Biochemist: Which surface does this minibinder cover on its target, a putative transcriptional regulator from Pseudomonadota?

The target: MSKPSVPWCSVSATVDVISGKWKPTILYYLKDQPRRFNELRRLTPYITQRMLTLQLRALENDGIISRTVLGQVPPSVEYAITDRGLTLAPLLDQMGDWGEAYVRRSEEGAAREDATAPTSTAGSAAPRS

The starting binder: PSAQDVIFAALTESFIEGNKEMREYAKRNPNGPGAMSPRQLAALDEYIDALERGLREARARQQ

This is the structural model for those sequences.
């Protein structure tokens, strides 16, 4: 009947859960598939191991991702987004759509630099074409 | 302001902070893992600028 709504105290709690420099990045990599710790490290070389561990632990403690030990020799840990975490997926997709548009446009612009209008720099005035 | 707008703004703000640090890391590590070409750095700059504009506009609508 009524549309889902989130009370303000619930909004504050959600903001607290997702606030963290690397949390959106981690969630973006986990929204479509589980990943092992070392895979996350290779995908995010700009994040120190300590910071990655802390951010993953925070997300796990809040029930947004799950952690599964797959083996002990060699040690192997896998992270996956939970059903609760997947409720953020539409917002993560919206952020990704912004990035995809800019990356694709920049690559296409460089490839077609000689074929485009000689003085136009459309990217400086608008976020997408 | 809608709850979704507030949550989106918080996600975007966190994402901007991370992408700025990634940019600085790439500048300091031009030949290592995560290295970026000048074109990739320019694209990242444009992306960060777009995210910042979108965040500012969303917050302005919430007043």
């Amino acid at each position: 009947m009524s549309k889902p709504s989130v009370p303000w105290c619930s909004v504050s709690a959600t903001v607290d859960v997702i606030s963290g420099k690397w949390k959106p990045t981690i969630l973006y990599y986990l929204k479509d598939q589980p990943r092992r710790f070392n895979e996350l490290r290779r995908l995010t070389p700009y994040i120190t191991q300590r910071m990655l561990t802390l951010q993953l632990r925070a997300l796990e403690n809040d029930g947004i991702i799950s952690r599964t030990v797959l083996g002990q020799v060699p040690p192997s840990v896998e992270y996956a987004i939970t059903d609760r975490g997947l409720t953020l997926a539409p917002l993560l997709d919206q952020m990704g759509d912004w990035g995809e548009a800019y990356v694709r446009r920049s690559e296409e612009g460089a490839a077609r630099e000689d074929a485009t209008a000689p003085t136009s720099t459309a990217g400086s005035a608008a976020p997408r074409s | 302001p809608s709850a979704q707008d507030v949550i989106f703004a918080a996600l975007t703000e966190s994402f901007i902070e991370g992408n700025k640090e990634m940019r600085e890391y790439a500048k300091r590590n031009p030949n290592g893992p995560g290295a970026m070409s000048p074109r990739q750095l320019a694209a990242l700059d444009e992306y960060i600028d777009a995210l910042e504009r979108g965040l500012r506009e969303a917050r302005a609508r919430q007043q």

Structural biologist: A largely helical, partly hydrophobic face, which it meets with two helices. Every structure and outcome here is computed, not measured.

Biochemist: I'll name edits on the binder and their contacts on the target. Round one is glycine 18 to aspartate and methionine 22 to glutamine. The glycine grazes Lys21 and Trp22; the methionine rests on Tyr46. Is it correct that this outperforms the starting design?

Structural biologist: No, it's predicted to underperform, with no reliable pose. Aspartate may crowd a spot that suits glycine.

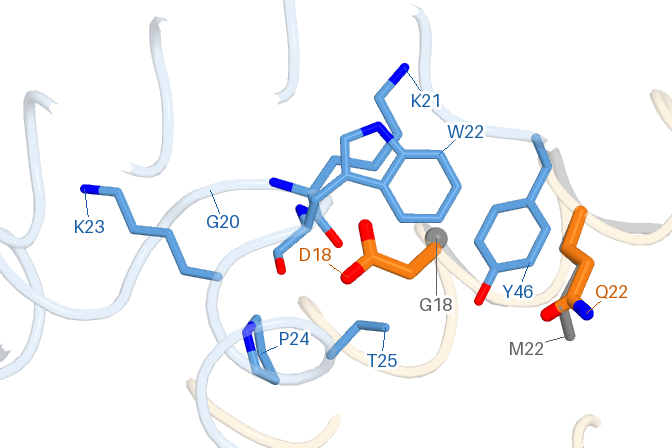
Glycine 18 to aspartate and methionine 22 to glutamine, overlaid on the earlier pose near target Trp22 and Tyr46, with old side chains gray, new ones orange and target residues blue. Throughout, dashed lines are the polar contacts of just the one model drawn; the text counts only contacts that most of the models share.

Biochemist: Would you expect glutamate 46 to alanine and tyrosine 47 to phenylalanine to help? Both touch Tyr102, the glutamate faintly; the tyrosine also meets Gly99 and hydrogen-bonds to Met95's backbone.

Structural biologist: No, they should hinder engagement. Placement becomes uncertain, perhaps because phenylalanine lacks the bonding hydroxyl.

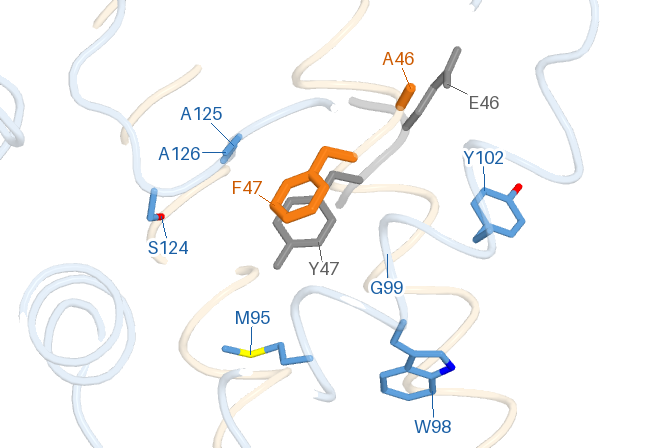
Glutamate 46 to alanine and tyrosine 47 to phenylalanine, near target Met95 and Tyr102.

Biochemist: With tyrosine 47 to phenylalanine, glutamine 4 to threonine and glutamine 40 to arginine, is binding tightened or loosened? Neither glutamine has a lasting contact.

Structural biologist: Loosened, in the prediction, and again without a dependable pose.

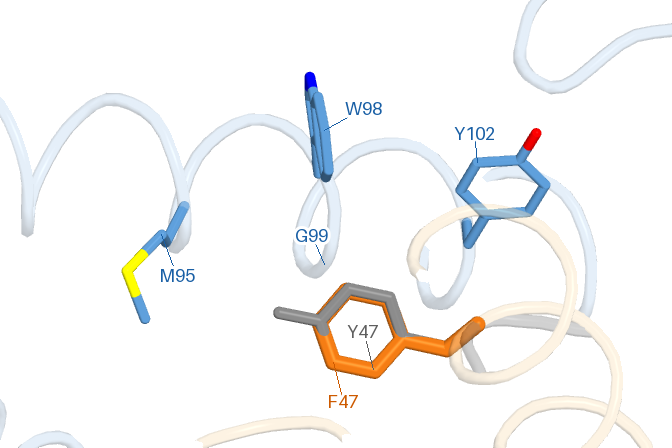
Tyrosine 47 to phenylalanine, overlaid on the earlier pose near target Met95 and Gly99.

Biochemist: Would tyrosine 47 to phenylalanine hurt alongside glutamine 4 to leucine?

Structural biologist: Yes, it's predicted to hurt, leaving the pose unresolved. The recurring phenylalanine is suspect, though it never appears alone.

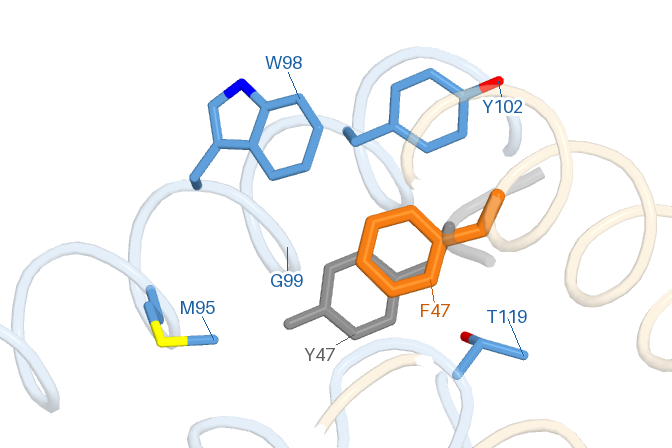
Tyrosine 47 to phenylalanine, near target Met95 and Tyr102.

Biochemist: Next come phenylalanine 15 to histidine, glycine 34 to arginine and arginine 39 to isoleucine. The ring lies against Pro24, Thr25 and Met95; the others brush Pro45 and Glu107, respectively. Does this outperform the running best, still our starting design?

Structural biologist: No, it's predicted to underperform, with no clear placement. Histidine may be too polar for that patch.

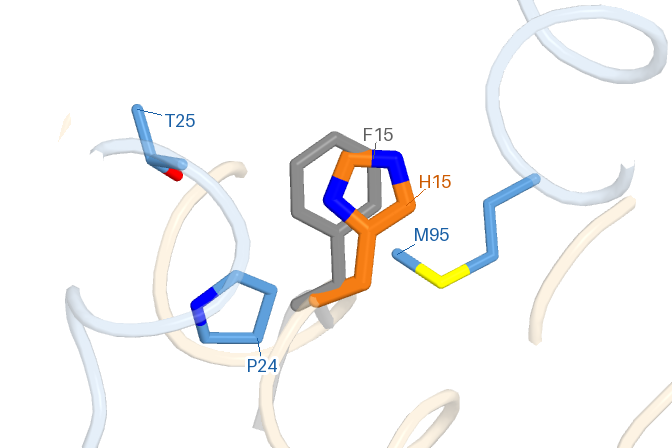
Phenylalanine 15 to histidine, overlaid on the earlier pose near target Pro24, Thr25 and Met95.

Biochemist: Would alanine 43 to lysine, glutamate 46 to serine and arginine 53 to glutamate help? The alanine has no regular partner; the others skim Tyr102.

Structural biologist: Yes, they should help, and all three enter the running best. Lys43 reaches target Glu107, Glu53 meets target Trp98, and Ser46 stays peripheral. The binder's Leu11 and Tyr47 also gain contacts, with target Leu92 and Val103 respectively. Lysine plausibly complements the glutamate's charge, but credit can't be divided.

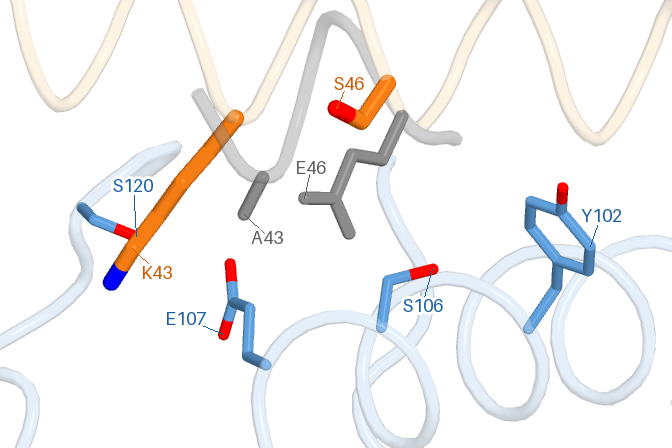
Alanine 43 to lysine and glutamate 46 to serine, near target Tyr102 and Glu107.

Biochemist: Take phenylalanine 8 to leucine, glutamate 17 to arginine and glutamine 62 to tyrosine. The ring touches Gln94 and Met95, the glutamate Lys21, the glutamine nothing consistently. Tightened or loosened?

Structural biologist: Greatly loosened, by prediction, with no convincing pose. Leucine offers less surface, and arginine could repel the target's lysine.

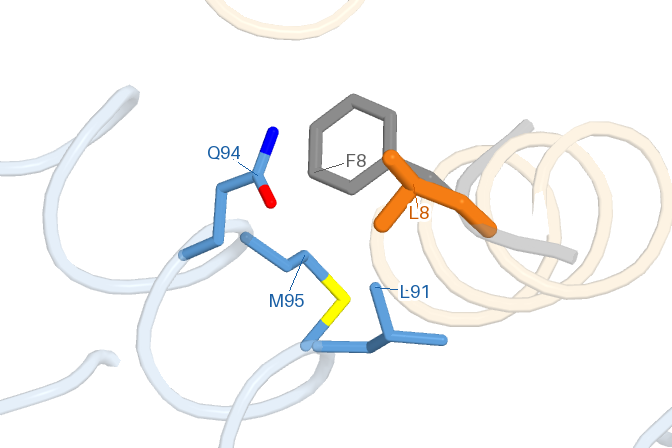
Phenylalanine 8 to leucine, overlaid on the earlier pose near target Gln94 and Met95.

Biochemist: Would serine 14 to aspartate and serine 46 to alanine hurt? The first touches Pro24 and hydrogen-bonds to Gly20's backbone; the second grazes Tyr102 and Val103.

Structural biologist: Yes, they're predicted to hurt badly, and the pose is uncertain. Aspartate may bury a charge where a small hydroxyl fits.

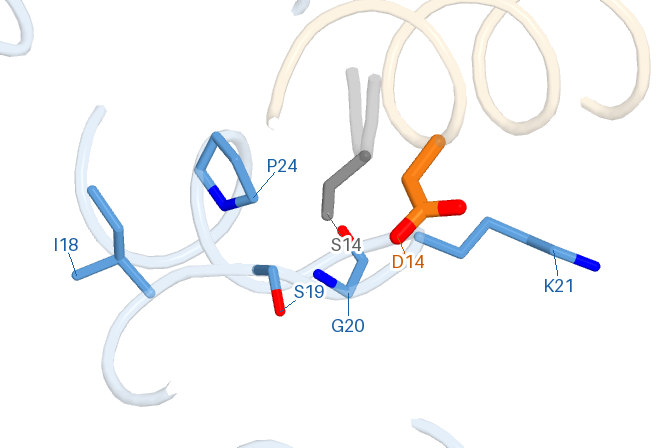
Serine 14 to aspartate, near target Gly20 and Pro24.

Biochemist: Now threonine 12 to lysine, glycine 18 to alanine and glutamine 62 to aspartate. The threonine brushes Met95, the glycine Lys21 and Trp22, and the glutamine has no fixed partner. Does this beat the running best?

Structural biologist: No, it's predicted to fall far short, without a trustworthy pose. Even a methyl may crowd binder position 18, though lysine could also be responsible.

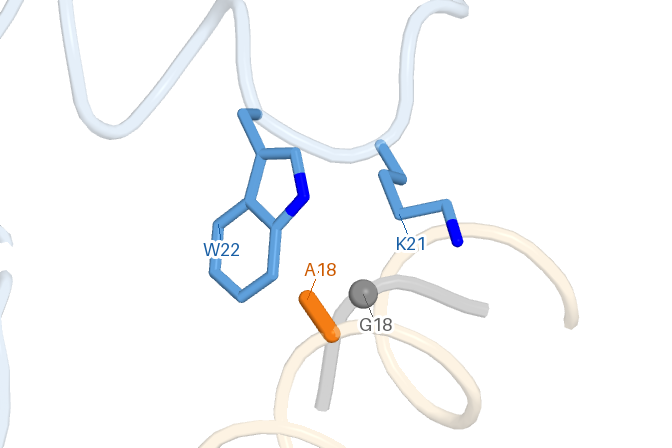
Glycine 18 to alanine, near target Lys21 and Trp22.

Biochemist: Would isoleucine 7 to leucine and asparagine 19 to methionine help? The isoleucine sits against Thr14 and Leu91; the asparagine hardly reaches Ser124.

Structural biologist: No, they should hinder engagement severely. No firm pose emerges. Leucine is equally hydrophobic, so its different branching may matter.

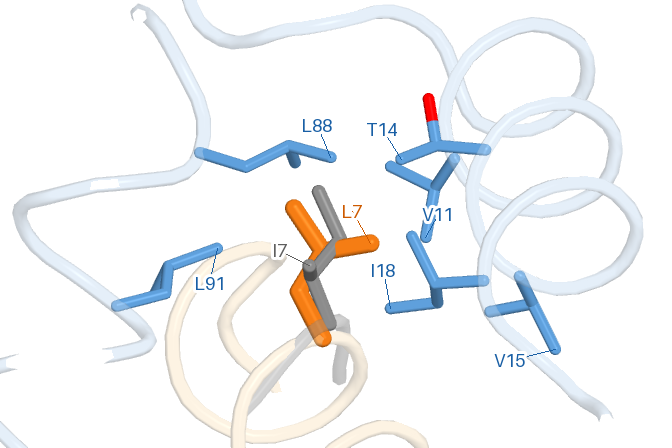
Isoleucine 7 to leucine, near target Thr14 and Leu91.

Biochemist: What about valine 6 to tryptophan, where valine meets Trp8 and Val11, with serine 14 to aspartate at the Gly20 contact? Tightened or loosened?

Structural biologist: Much looser, the prediction says, with placement unclear. Aspartate is implicated again, though tryptophan's bulk could also interfere.

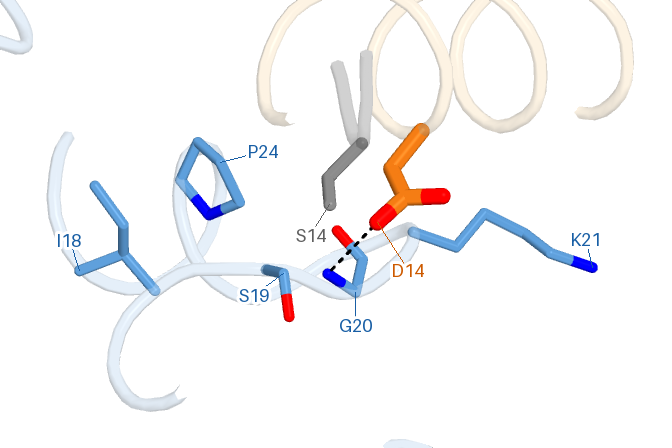
Serine 14 to aspartate, near target Gly20, Lys21 and Pro24.

Biochemist: Would methionine 22 to glutamine and glutamate 57 to glutamine hurt? The methionine touches Tyr46 and Ser124; the glutamate has no stable contact.

Structural biologist: No, they should help, actually, and both carry forward. Gln22 keeps target Tyr46, while Gln57 gains target Trp98, perhaps because a neutral amide lies more comfortably against that ring. This also points toward the aspartate as round one's problem.

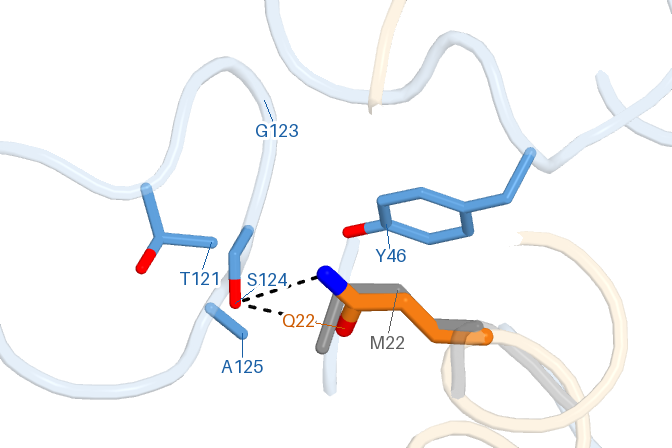
Methionine 22 to glutamine, near target Tyr46 and Ser124.

Biochemist: Consider glutamate 21 to aspartate and serine 46 to alanine. The glutamate touches Trp22 and forms a salt bridge with Lys21; the serine skims Val103. Is it correct that this outperforms the running best?

Structural biologist: No, predicted performance is on par, so neither is kept. The shorter acid preserves both contacts, salt bridge included, and alanine remains marginal. That casts further suspicion on round eight's aspartate.

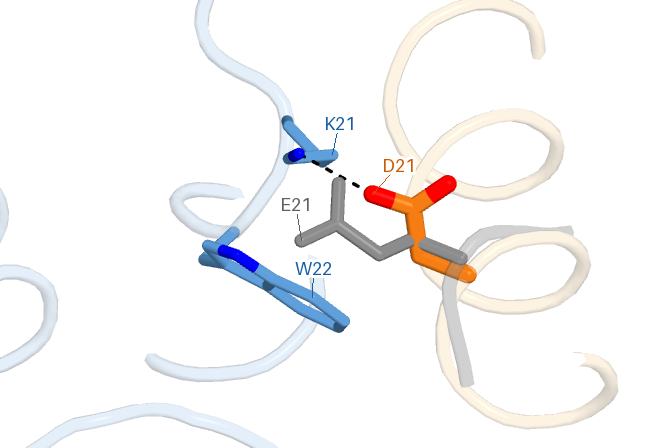
Glutamate 21 to aspartate, near target Lys21 and Trp22.

Biochemist: Would threonine 12 to serine and tyrosine 25 to tryptophan help? The threonine grazes Met95; the tyrosine lies on Pro45 and Tyr46.

Structural biologist: No, they should hinder engagement greatly, leaving no reliable pose. That target loop may favor tyrosine's particular shape.

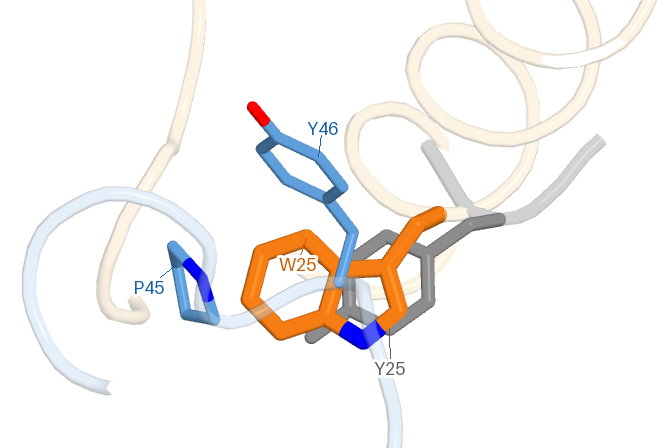
Tyrosine 25 to tryptophan, near target Pro45 and Tyr46.

Biochemist: With alanine 50 to glycine and glycine 54 to alanine, is binding tightened or loosened? The alanine touches Gly99 and Tyr102 and makes a backbone hydrogen bond to Trp98, which the glycine only brushes.

Structural biologist: Markedly tightened, by prediction, and both join the running best. Gly50 touches only lightly, while Ala54 settles against target Trp98. The binder's Lys43 and Ser46 now pack against target Val103, and its Asp49 against Tyr102. Moving a methyl one turn along probably lets the helix seat better.

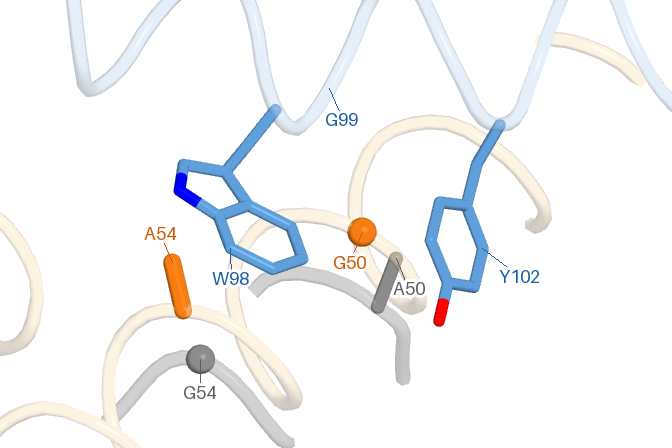
Alanine 50 to glycine and glycine 54 to alanine, near target Trp98, Gly99 and Tyr102.

Biochemist: Would isoleucine 7 to threonine and tyrosine 25 to glutamate hurt? The former meets Thr14 and Leu91, the latter Pro45 and Tyr46.

Structural biologist: Yes, they're predicted to hurt severely, with no settled pose. Both sacrifice nonpolar surface that probably anchors the first helix.

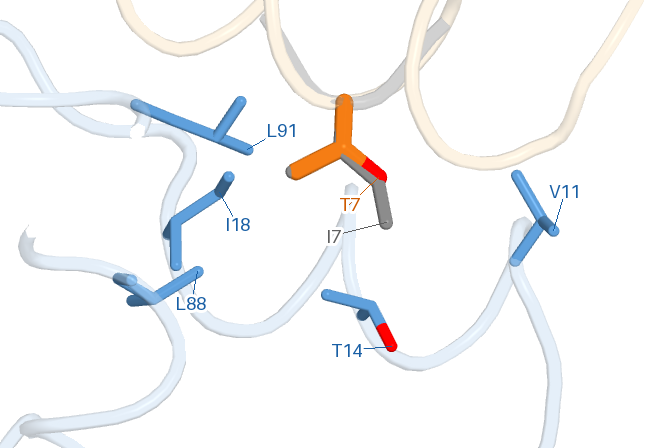
Isoleucine 7 to threonine, overlaid on the earlier pose near target Thr14 and Leu91.

Biochemist: Then glutamine 4 to glutamate, phenylalanine 15 to methionine and alanine 54 to valine. The glutamine now touches Leu91, the ring Pro24, Thr25 and Met95, and the alanine Trp98. Does this outperform the running best?

Structural biologist: No, it's predicted to underperform by far, and placement is doubtful. Methionine lacks the flat ring, and valine may crowd the target's tryptophan.

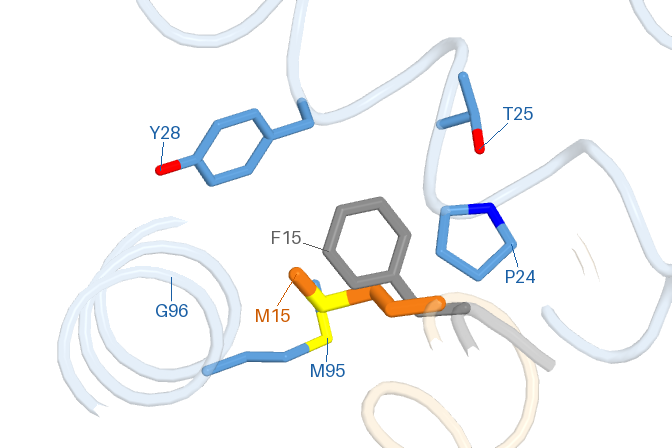
Phenylalanine 15 to methionine, overlaid on the earlier pose near target Pro24, Thr25 and Met95.

Biochemist: Would phenylalanine 15 to serine, at that same patch, help together with proline 33 to isoleucine? The proline rests on Pro45.

Structural biologist: No, they should strongly hinder engagement; the pose is unresolved. Serine probably leaves a hollow, and losing proline may relax the binder's loop.

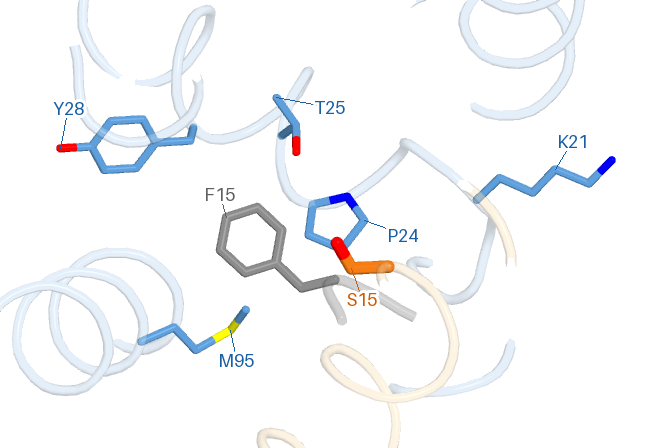
Phenylalanine 15 to serine, near target Pro24, Thr25 and Met95.

Biochemist: Take arginine 39 to tyrosine, tyrosine 47 to histidine and glutamate 53 to tryptophan. The arginine has no steady partner, the tyrosine now covers Gly99, Glu100 and Val103, and the glutamate meets Trp98 and Tyr102. Tightened or loosened?

Structural biologist: Sharply loosened, in the prediction. Tyr39 hydrogen-bonds to target Glu107 and Trp53 keeps both partners, but His47 retains only target Gly99, and binder Gln57 loses Trp98. Lost packing probably outweighs the new bond.

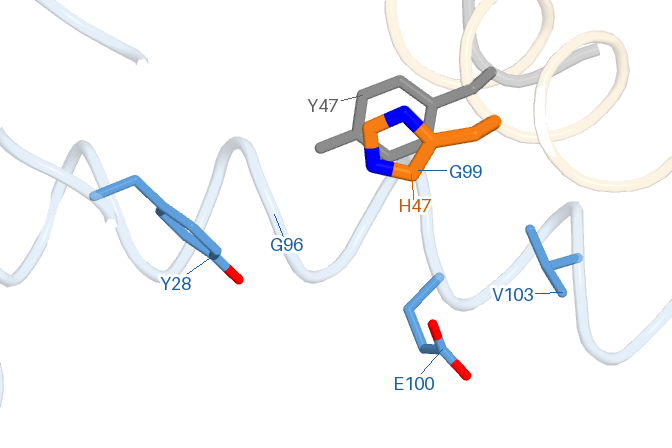
Tyrosine 47 to histidine, near target Gly99, Glu100 and Val103.

Biochemist: Which design is best overall?

Structural biologist: Round fifteen's, which also carries the edits from rounds six and twelve. Its modelled interface is confident, and its predicted binding far exceeds the starting design's.

Its sequence: PSAQDVIFAALTESFIEGNKEQREYAKRNPNGPGAMSPRQLAKLDSYIDGLEEALRQARARQQ

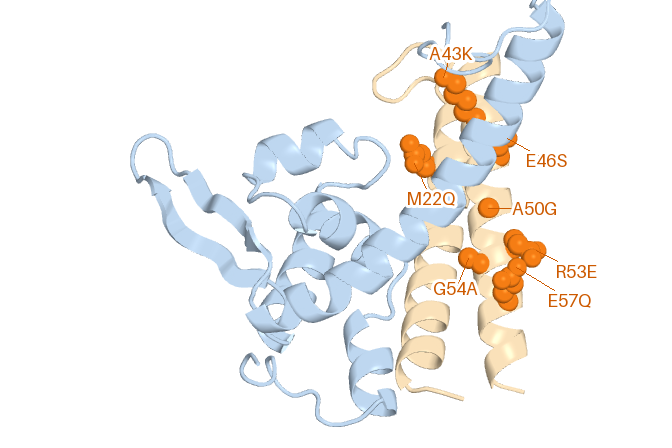
The final complex, target pale blue and binder pale orange, with side chains that differ from the start as orange spheres.

Biochemist: So what does this target want?

Structural biologist: On the binder's first helix, the predictions favor hydrophobic Ile7, Phe8, Leu11 and Phe15 across the target's Pro24, Leu91 and Met95. They favor Tyr25 against the target's Pro45 loop, an acid at 21 facing its Lys21, and small, uncharged Ser14 and Gly18.

On the second helix, they favor Tyr47 over target Gly99, Lys43 forming a salt bridge with target Glu107, and compact Gly50 and Ala54, with Glu53 and Gln57 also lining target Trp98.

They disfavor replacing the binder's interface aromatics or Ile7, even conservatively, and adding bulk or charge at 14 and 18. Since edits always come in groups, each single-position preference remains an inference.